Scientist: The target is a TonB-dependent receptor from a Nitrospirota bacterium, possibly just one domain of it, and the binder is a 63-residue minibinder.

Target sequence: MDSDHDARAAVVGAASPLARARTYEIGARSRPWGPEGLELIATLWEVDLKSELVFVGDAGTTEARGSTRRRGMEVAARGPVWGPLYFNGSMTWTSAKFDTGNAIPLAPELTAYGATILRWPEGLTTQLQATYLGVRPLTQDRSIKSPSWLVFDLTERYQLPIKLTHGRLEAFFFIQNLFDTKWEQATFAFESRLPSETAGVTDIHFVPGNPRFVMGGLAWYF

Starting binder: GKVLIFAWTLFDNGDFILELILIDRDRNEFWSVRARYDADNGRIRFERFRDRDADDFFRFFRR

Structure prediction before any mutation:
Amino acid sequence: MDSDHDARAAVVGAASPLARARTYEIGARSRPWGPEGLELIATLWEVDLKSELVFVGDAGTTEARGSTRRRGMEVAARGPVWGPLYFNGSMTWTSAKFDTGNAIPLAPELTAYGATILRWPEGLTTQLQATYLGVRPLTQDRSIKSPSWLVFDLTERYQLPIKLTHGRLEAFFFIQNLFDTKWEQATFAFESRLPSETAGVTDIHFVPGNPRFVMGGLAWYF
Amino acid sequence: GKVLIFAWTLFDNGDFILELILIDRDRNEFWSVRARYDADNGRIRFERFRDRDADDFFRFFRR
């Protein structure tokens, strides 16, 4: 989710389309349990960008420039595990740095997603989803960091065996944030400086992630 | 196609929402009306929404 949502904050500092990039990738995939079984995928990658210029906002802004290197590994698994059980997930390890060794703000070292899907007889589907976002530096010197979080979501869907003249009817039940984890959906650090100050003051803002809630009901598709 | 949804939502603090949602998947639009109960002060509010670009918020009900 770390999109370039800072478009307004970086509007004048956007990198030239002529910025040089070098990318390297090597990967492997396998189905150790046969062609109808779980697929495993592993990828090593590196992206080098030269002369990157980043503005961090207009209130007490600090301009960062220099070459960056992002390198990492992704492992993923998808497909049937056994019987009615399916899995889809991935885990990504990333080292993201300027050539100075400084952190690239908002770049986590570890992210992961996983979903376990169980298809019961008679049209019931249960899904347990987990999303992990690792610690993210908010400053280039890593002095301020956003904490990691792990959130689970539970979904039950039941296709009702009722024949309708038009469409179909589905009952559903959804729990977001099953364990009521406190989490920060987005976190920003700004540096501000009054004219009489020799050093900036760092302000931290965050968007809280949703607490647990339960939703249920009926859906008519027609 | 279209989807008509009757939903209830319950939050741990006792807040409660009843909602009727109509999604038009062909036009990527939705409408909803909801009654929200605020557990802190006991008030009920009625809200109405219309959006021309049904977003990922309702992805659960798209196929």

Where do they meet?

Colleague: Mainly along target strand F213 to F222, which pairs with the binder's first strand through backbone hydrogen bonds. The binder's helix lies against neighbouring target strands, near R157 and F172. Every structure and outcome here is computed, and none is measured.

Scientist: What do the binder replacements A7F and R63Q do?

Colleague: They are expected to hurt. F7 adds target F172 to alanine's contact with M215, but binder W8 loses target F173. Position 63 only grazes the target either way. Crowding at 7 is plausible, though unproven.

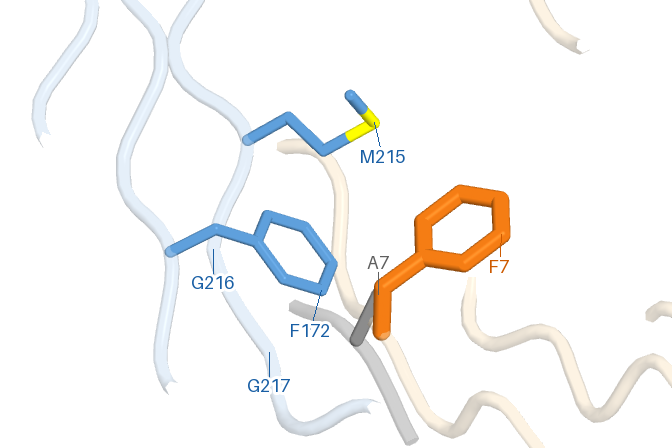
A7F near target F172 and M215, with the old side chain gray, the new one orange and target residues blue. Throughout, dashed lines are the polar contacts of just the one model drawn; a bond that most other predictions lack is treated as absent in the text.

Scientist: And F6L with W8L?

Colleague: That pair is predicted to be tolerated. Both leucines keep the backbone bonds to target L218 and G216, although tryptophan's packing on F173 and V214 to G216 disappears.

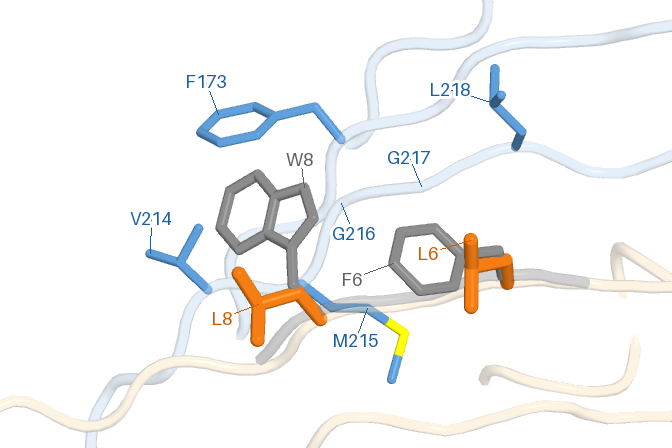
F6L and W8L beside target F173 and V214 to L218.

Scientist: What about W8L alone?

Colleague: Predicted affinity hardly moves. Again the strand pairing with target G216 survives, suggesting that the large ring is dispensable.

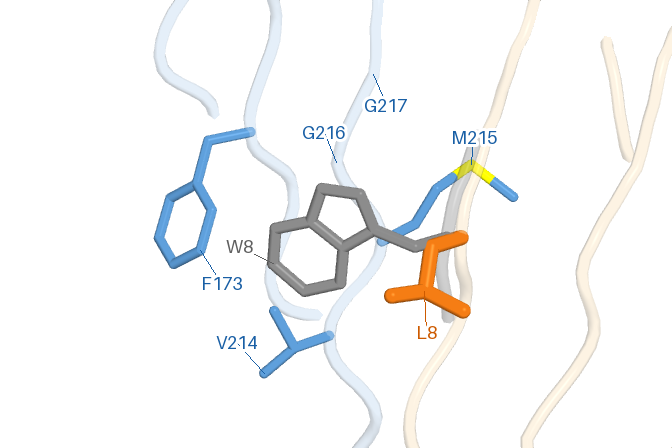
W8L beside target F173 and V214 to G217.

Scientist: Suppose the candidate carries W8D and L10I.

Colleague: The modelled interaction gets much weaker. The old residues paired with target G216 and V214; the new ones have no reliable placement. Aspartate, charged and a poor strand former, is a suspect, but L10I could contribute.

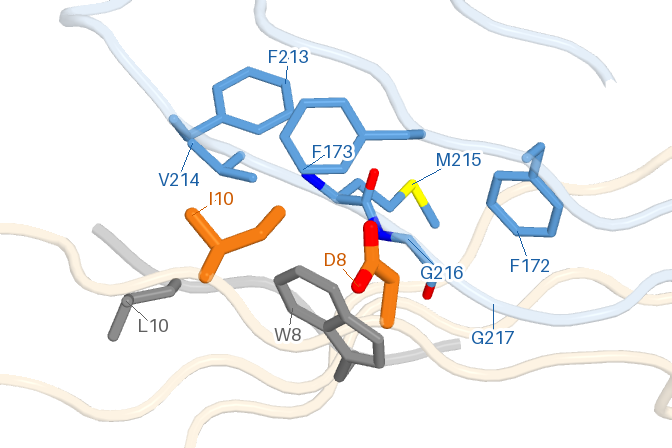
W8D and L10I, overlaid on the earlier pose, near target F173 and F213 to G217.

Scientist: How does F61L fare in the helix?

Colleague: It is predicted to be tolerated. Phenylalanine rested on target F172 and A219, while leucine just brushes R157, and binder F60 stops packing there. Those contacts seem to count for little.

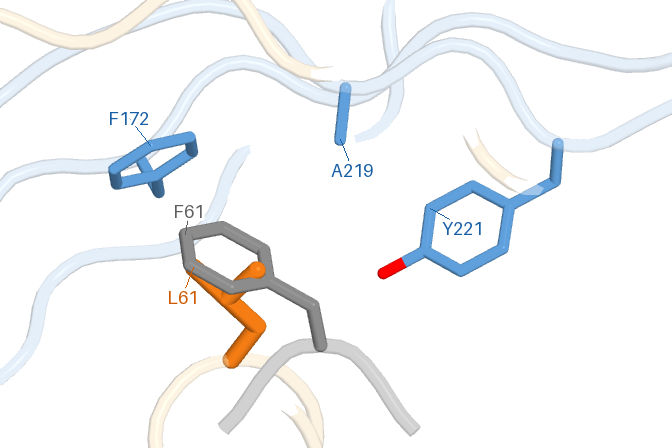
F61L near target F172, A219 and Y221.

Scientist: What happens with V3Y and T9Y?

Colleague: Predicted affinity decreases. Y3 lies on target Y221 as valine did, Y9 adds M215 to its F213 contact, and binder F60 shifts from R157 to M215. The contacts don't explain the decline.

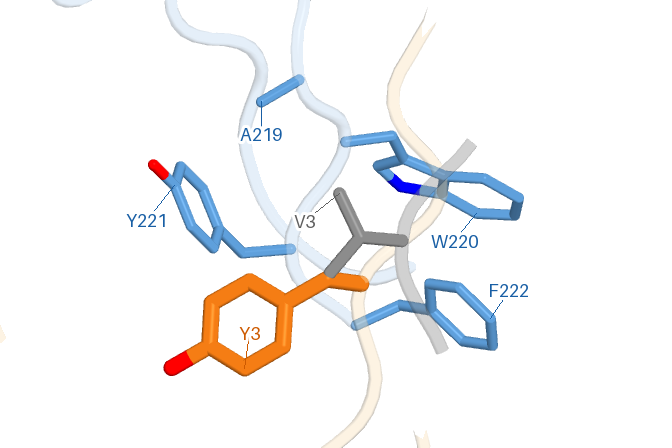
V3Y beside target A219 to F222.

Scientist: And L4A with A7V?

Colleague: This candidate is expected to hurt binding. A4 keeps the backbone bond to target W220 but loses leucine's packing on it. V7 reaches target F172, while binder W8 again loses F173. Either replacement could be responsible.

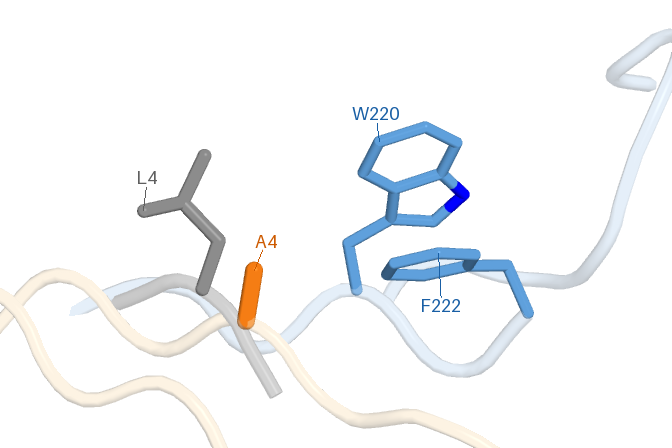
L4A beside target W220 and F222.

Scientist: How about V3F and F60L?

Colleague: Together they are predicted to be severely damaging. F3 still meets target Y221, while L60 trades the packing and backbone bond at R157 for F174. Both candidates with a ring at 3 fare badly, hinting at limited room, though neither isolates it.

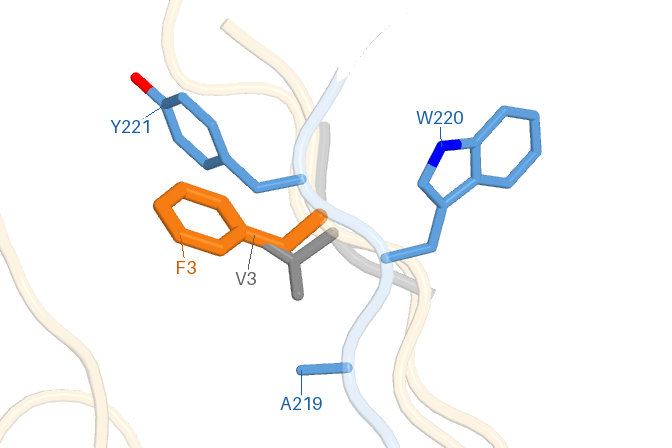
V3F beside target A219 to Y221.

Scientist: What comes of I5V with F61I?

Colleague: The modelled interaction stays about level. V5 preserves isoleucine's contacts with target F172 and A219, so a smaller branched side chain apparently suffices. I61 makes no lasting contact, and binder F60 moves to target F174 and M215.

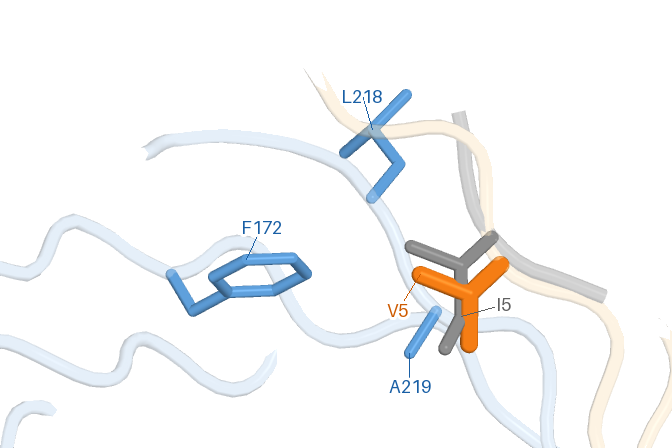
I5V near target F172, L218 and A219.

Scientist: And F60M with F61L?

Colleague: They are predicted to be tolerated. Neither holds a stable contact where the phenylalanines touched target R157, F172 and A219. I infer that the paired strand does most of the work.

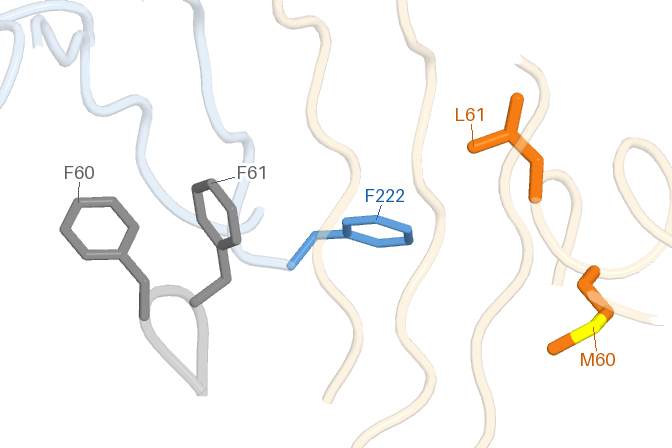
F60M and F61L, with the old binder overlaid on the new pose and target F222 drawn.

Scientist: What does T9D do?

Colleague: Predicted affinity decreases sharply. D9 touches target M215 as well as threonine's partner F213, and binder W8 loses much of its packing. Since W8L sheds that packing harmlessly, the likelier cost is a charge against nonpolar residues, or poorer strand formation.

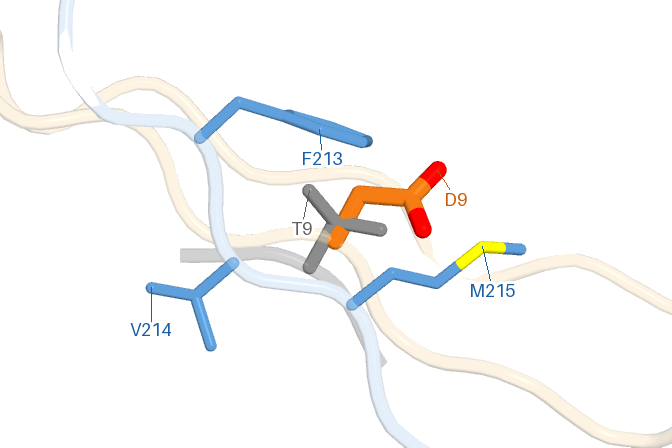
T9D beside target F213 to M215.

Scientist: How do F6D and A7L turn out?

Colleague: The modelled interaction gets weaker. D6 retains the backbone bond to target L218, and L7 adds F172 to M215. Every enlargement at 7 has come with a decline, but always with a second replacement, here another strand aspartate.

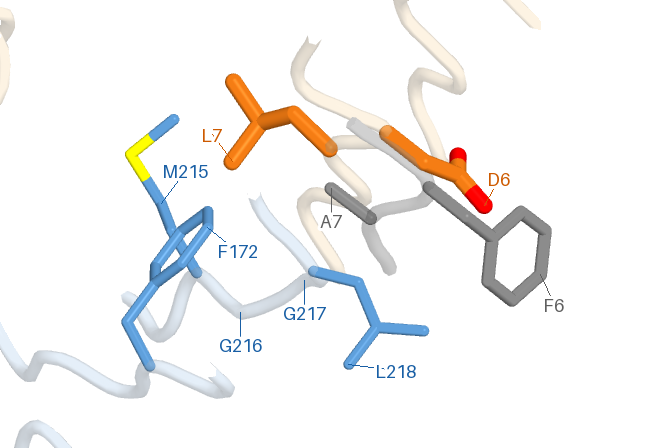
F6D and A7L near target F172 and M215 to L218.

Scientist: What about D12Q, in the loop after that strand?

Colleague: It is expected to help. Aspartate formed a salt bridge with target R212 but sat near the like charge of D180. Neutral glutamine hydrogen-bonds to D180 and to the R212 backbone, which probably outweighs the lost bridge. This becomes the best design so far.

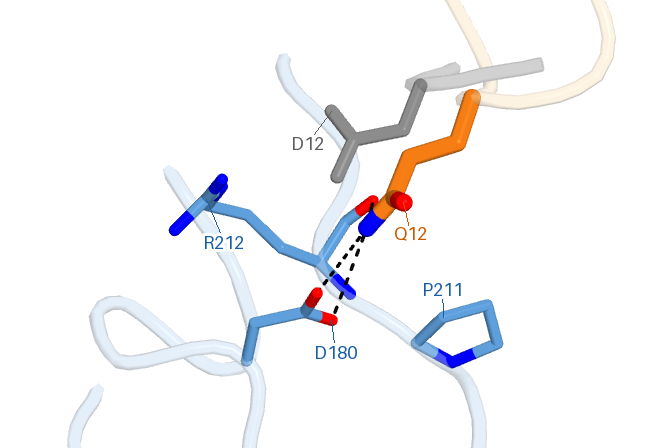
D12Q among target D180, P211 and R212.

Scientist: Keeping Q12, what if we add I5W and L10W?

Colleague: Predicted affinity decreases steeply. W5 keeps target F172 but loses A219. W10 gains packing on V214 and M215 as binder W8 loses it, so the bulky rings may compete for space. Neither replacement is kept.

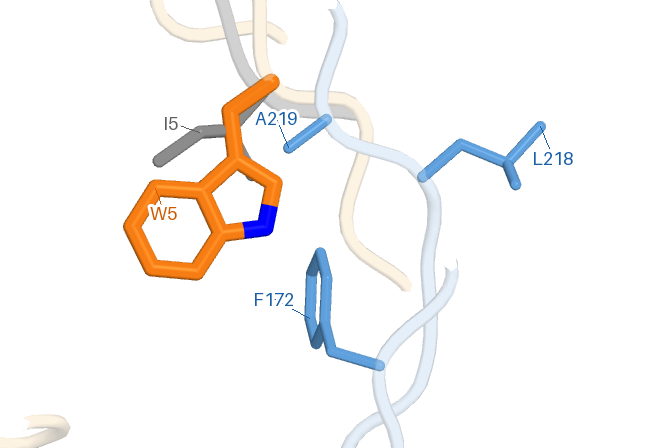
I5W near target F172, L218 and A219.

Scientist: And F11Y with F61Y, on the Q12 design?

Colleague: They are predicted to be advantageous. Y11 stays on target F213. Y61 leaves F172, keeps A219, gains Y221 and hydrogen-bonds to E170, while binder L22 picks up target F222. That new bond is a plausible cause, though the two tyrosines aren't separated. Both join Q12 in the best design so far.

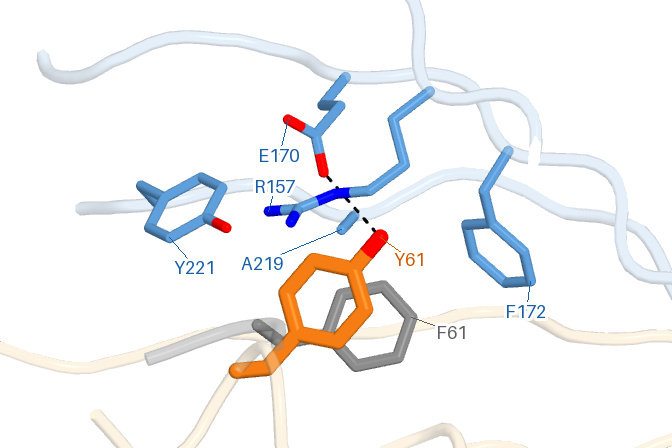
F61Y near target R157, E170, F172, A219 and Y221.

Scientist: From there, what does K2Q do?

Colleague: It is expected to hurt. Glutamine keeps lysine's backbone bond and packing with target F222, but binder A7, L22 and F57 lose target F172, F222 and T155 respectively. A subtle shift in pose may be responsible. K2 stays.

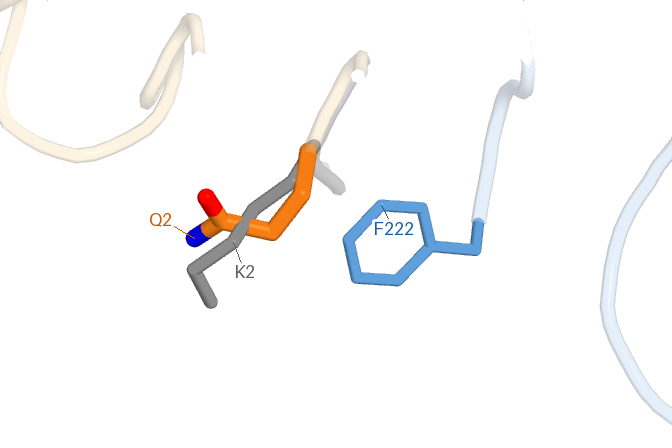
K2Q beside target F222.

Scientist: And W8F with F60E?

Colleague: The modelled interaction gets weaker. F8 keeps only the backbone bond to target G216, E60 leaves R157, and binder T9, L22 and F57 lose contacts too. Leucine at 8 and methionine at 60 were tolerated, so I suspect the new charge, without proof.

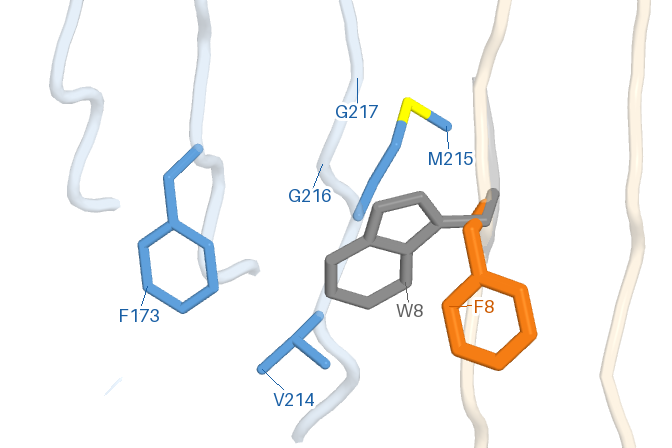
W8F beside target F173 and V214 to G217.

Scientist: Which design comes out best overall?

Colleague: The one carrying F11Y, D12Q and F61Y. Its predicted binding is far stronger than the start's, with a confidently modelled interface.

Final binder: GKVLIFAWTLYQNGDFILELILIDRDRNEFWSVRARYDADNGRIRFERFRDRDADDFFRFYRR

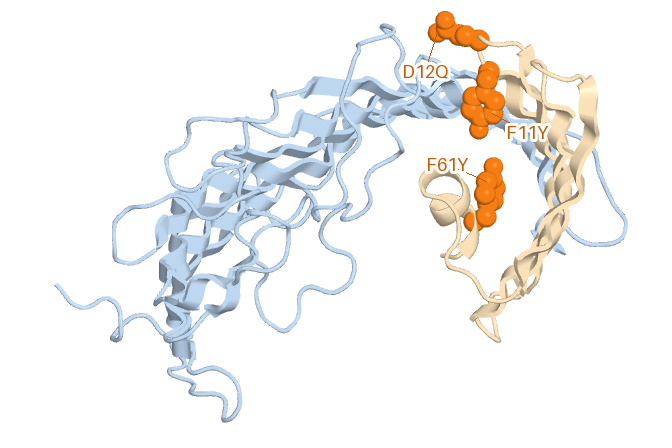
The final complex, with the target pale blue, the binder pale orange and changed side chains as orange spheres.

Scientist: So what does this target want from a binder?

Colleague: The predictions favor a strand whose positions 2, 4, 6, 8 and 10 pair with the target backbone from F222 to V214. They favor lysine over glutamine at 2, isoleucine or valine at 5, and threonine over aspartate at 9, while 6 and 8 accept leucine. Less certainly, they favor keeping V3, L4 and a small residue at 7.

Beyond that core, they favor neutral hydrogen bonding: glutamine at 12 for target D180 and R212, and tyrosine at 61 for E170, together with tyrosine at 11 on F213. Binder F57 and F58 cover target F172 and M215, though neither is varied.

They disfavor aspartate in the pairing strand, most clearly at 9, and probably extra bulk at 3, 5, 7 or 10, where added contacts never bring a predicted gain.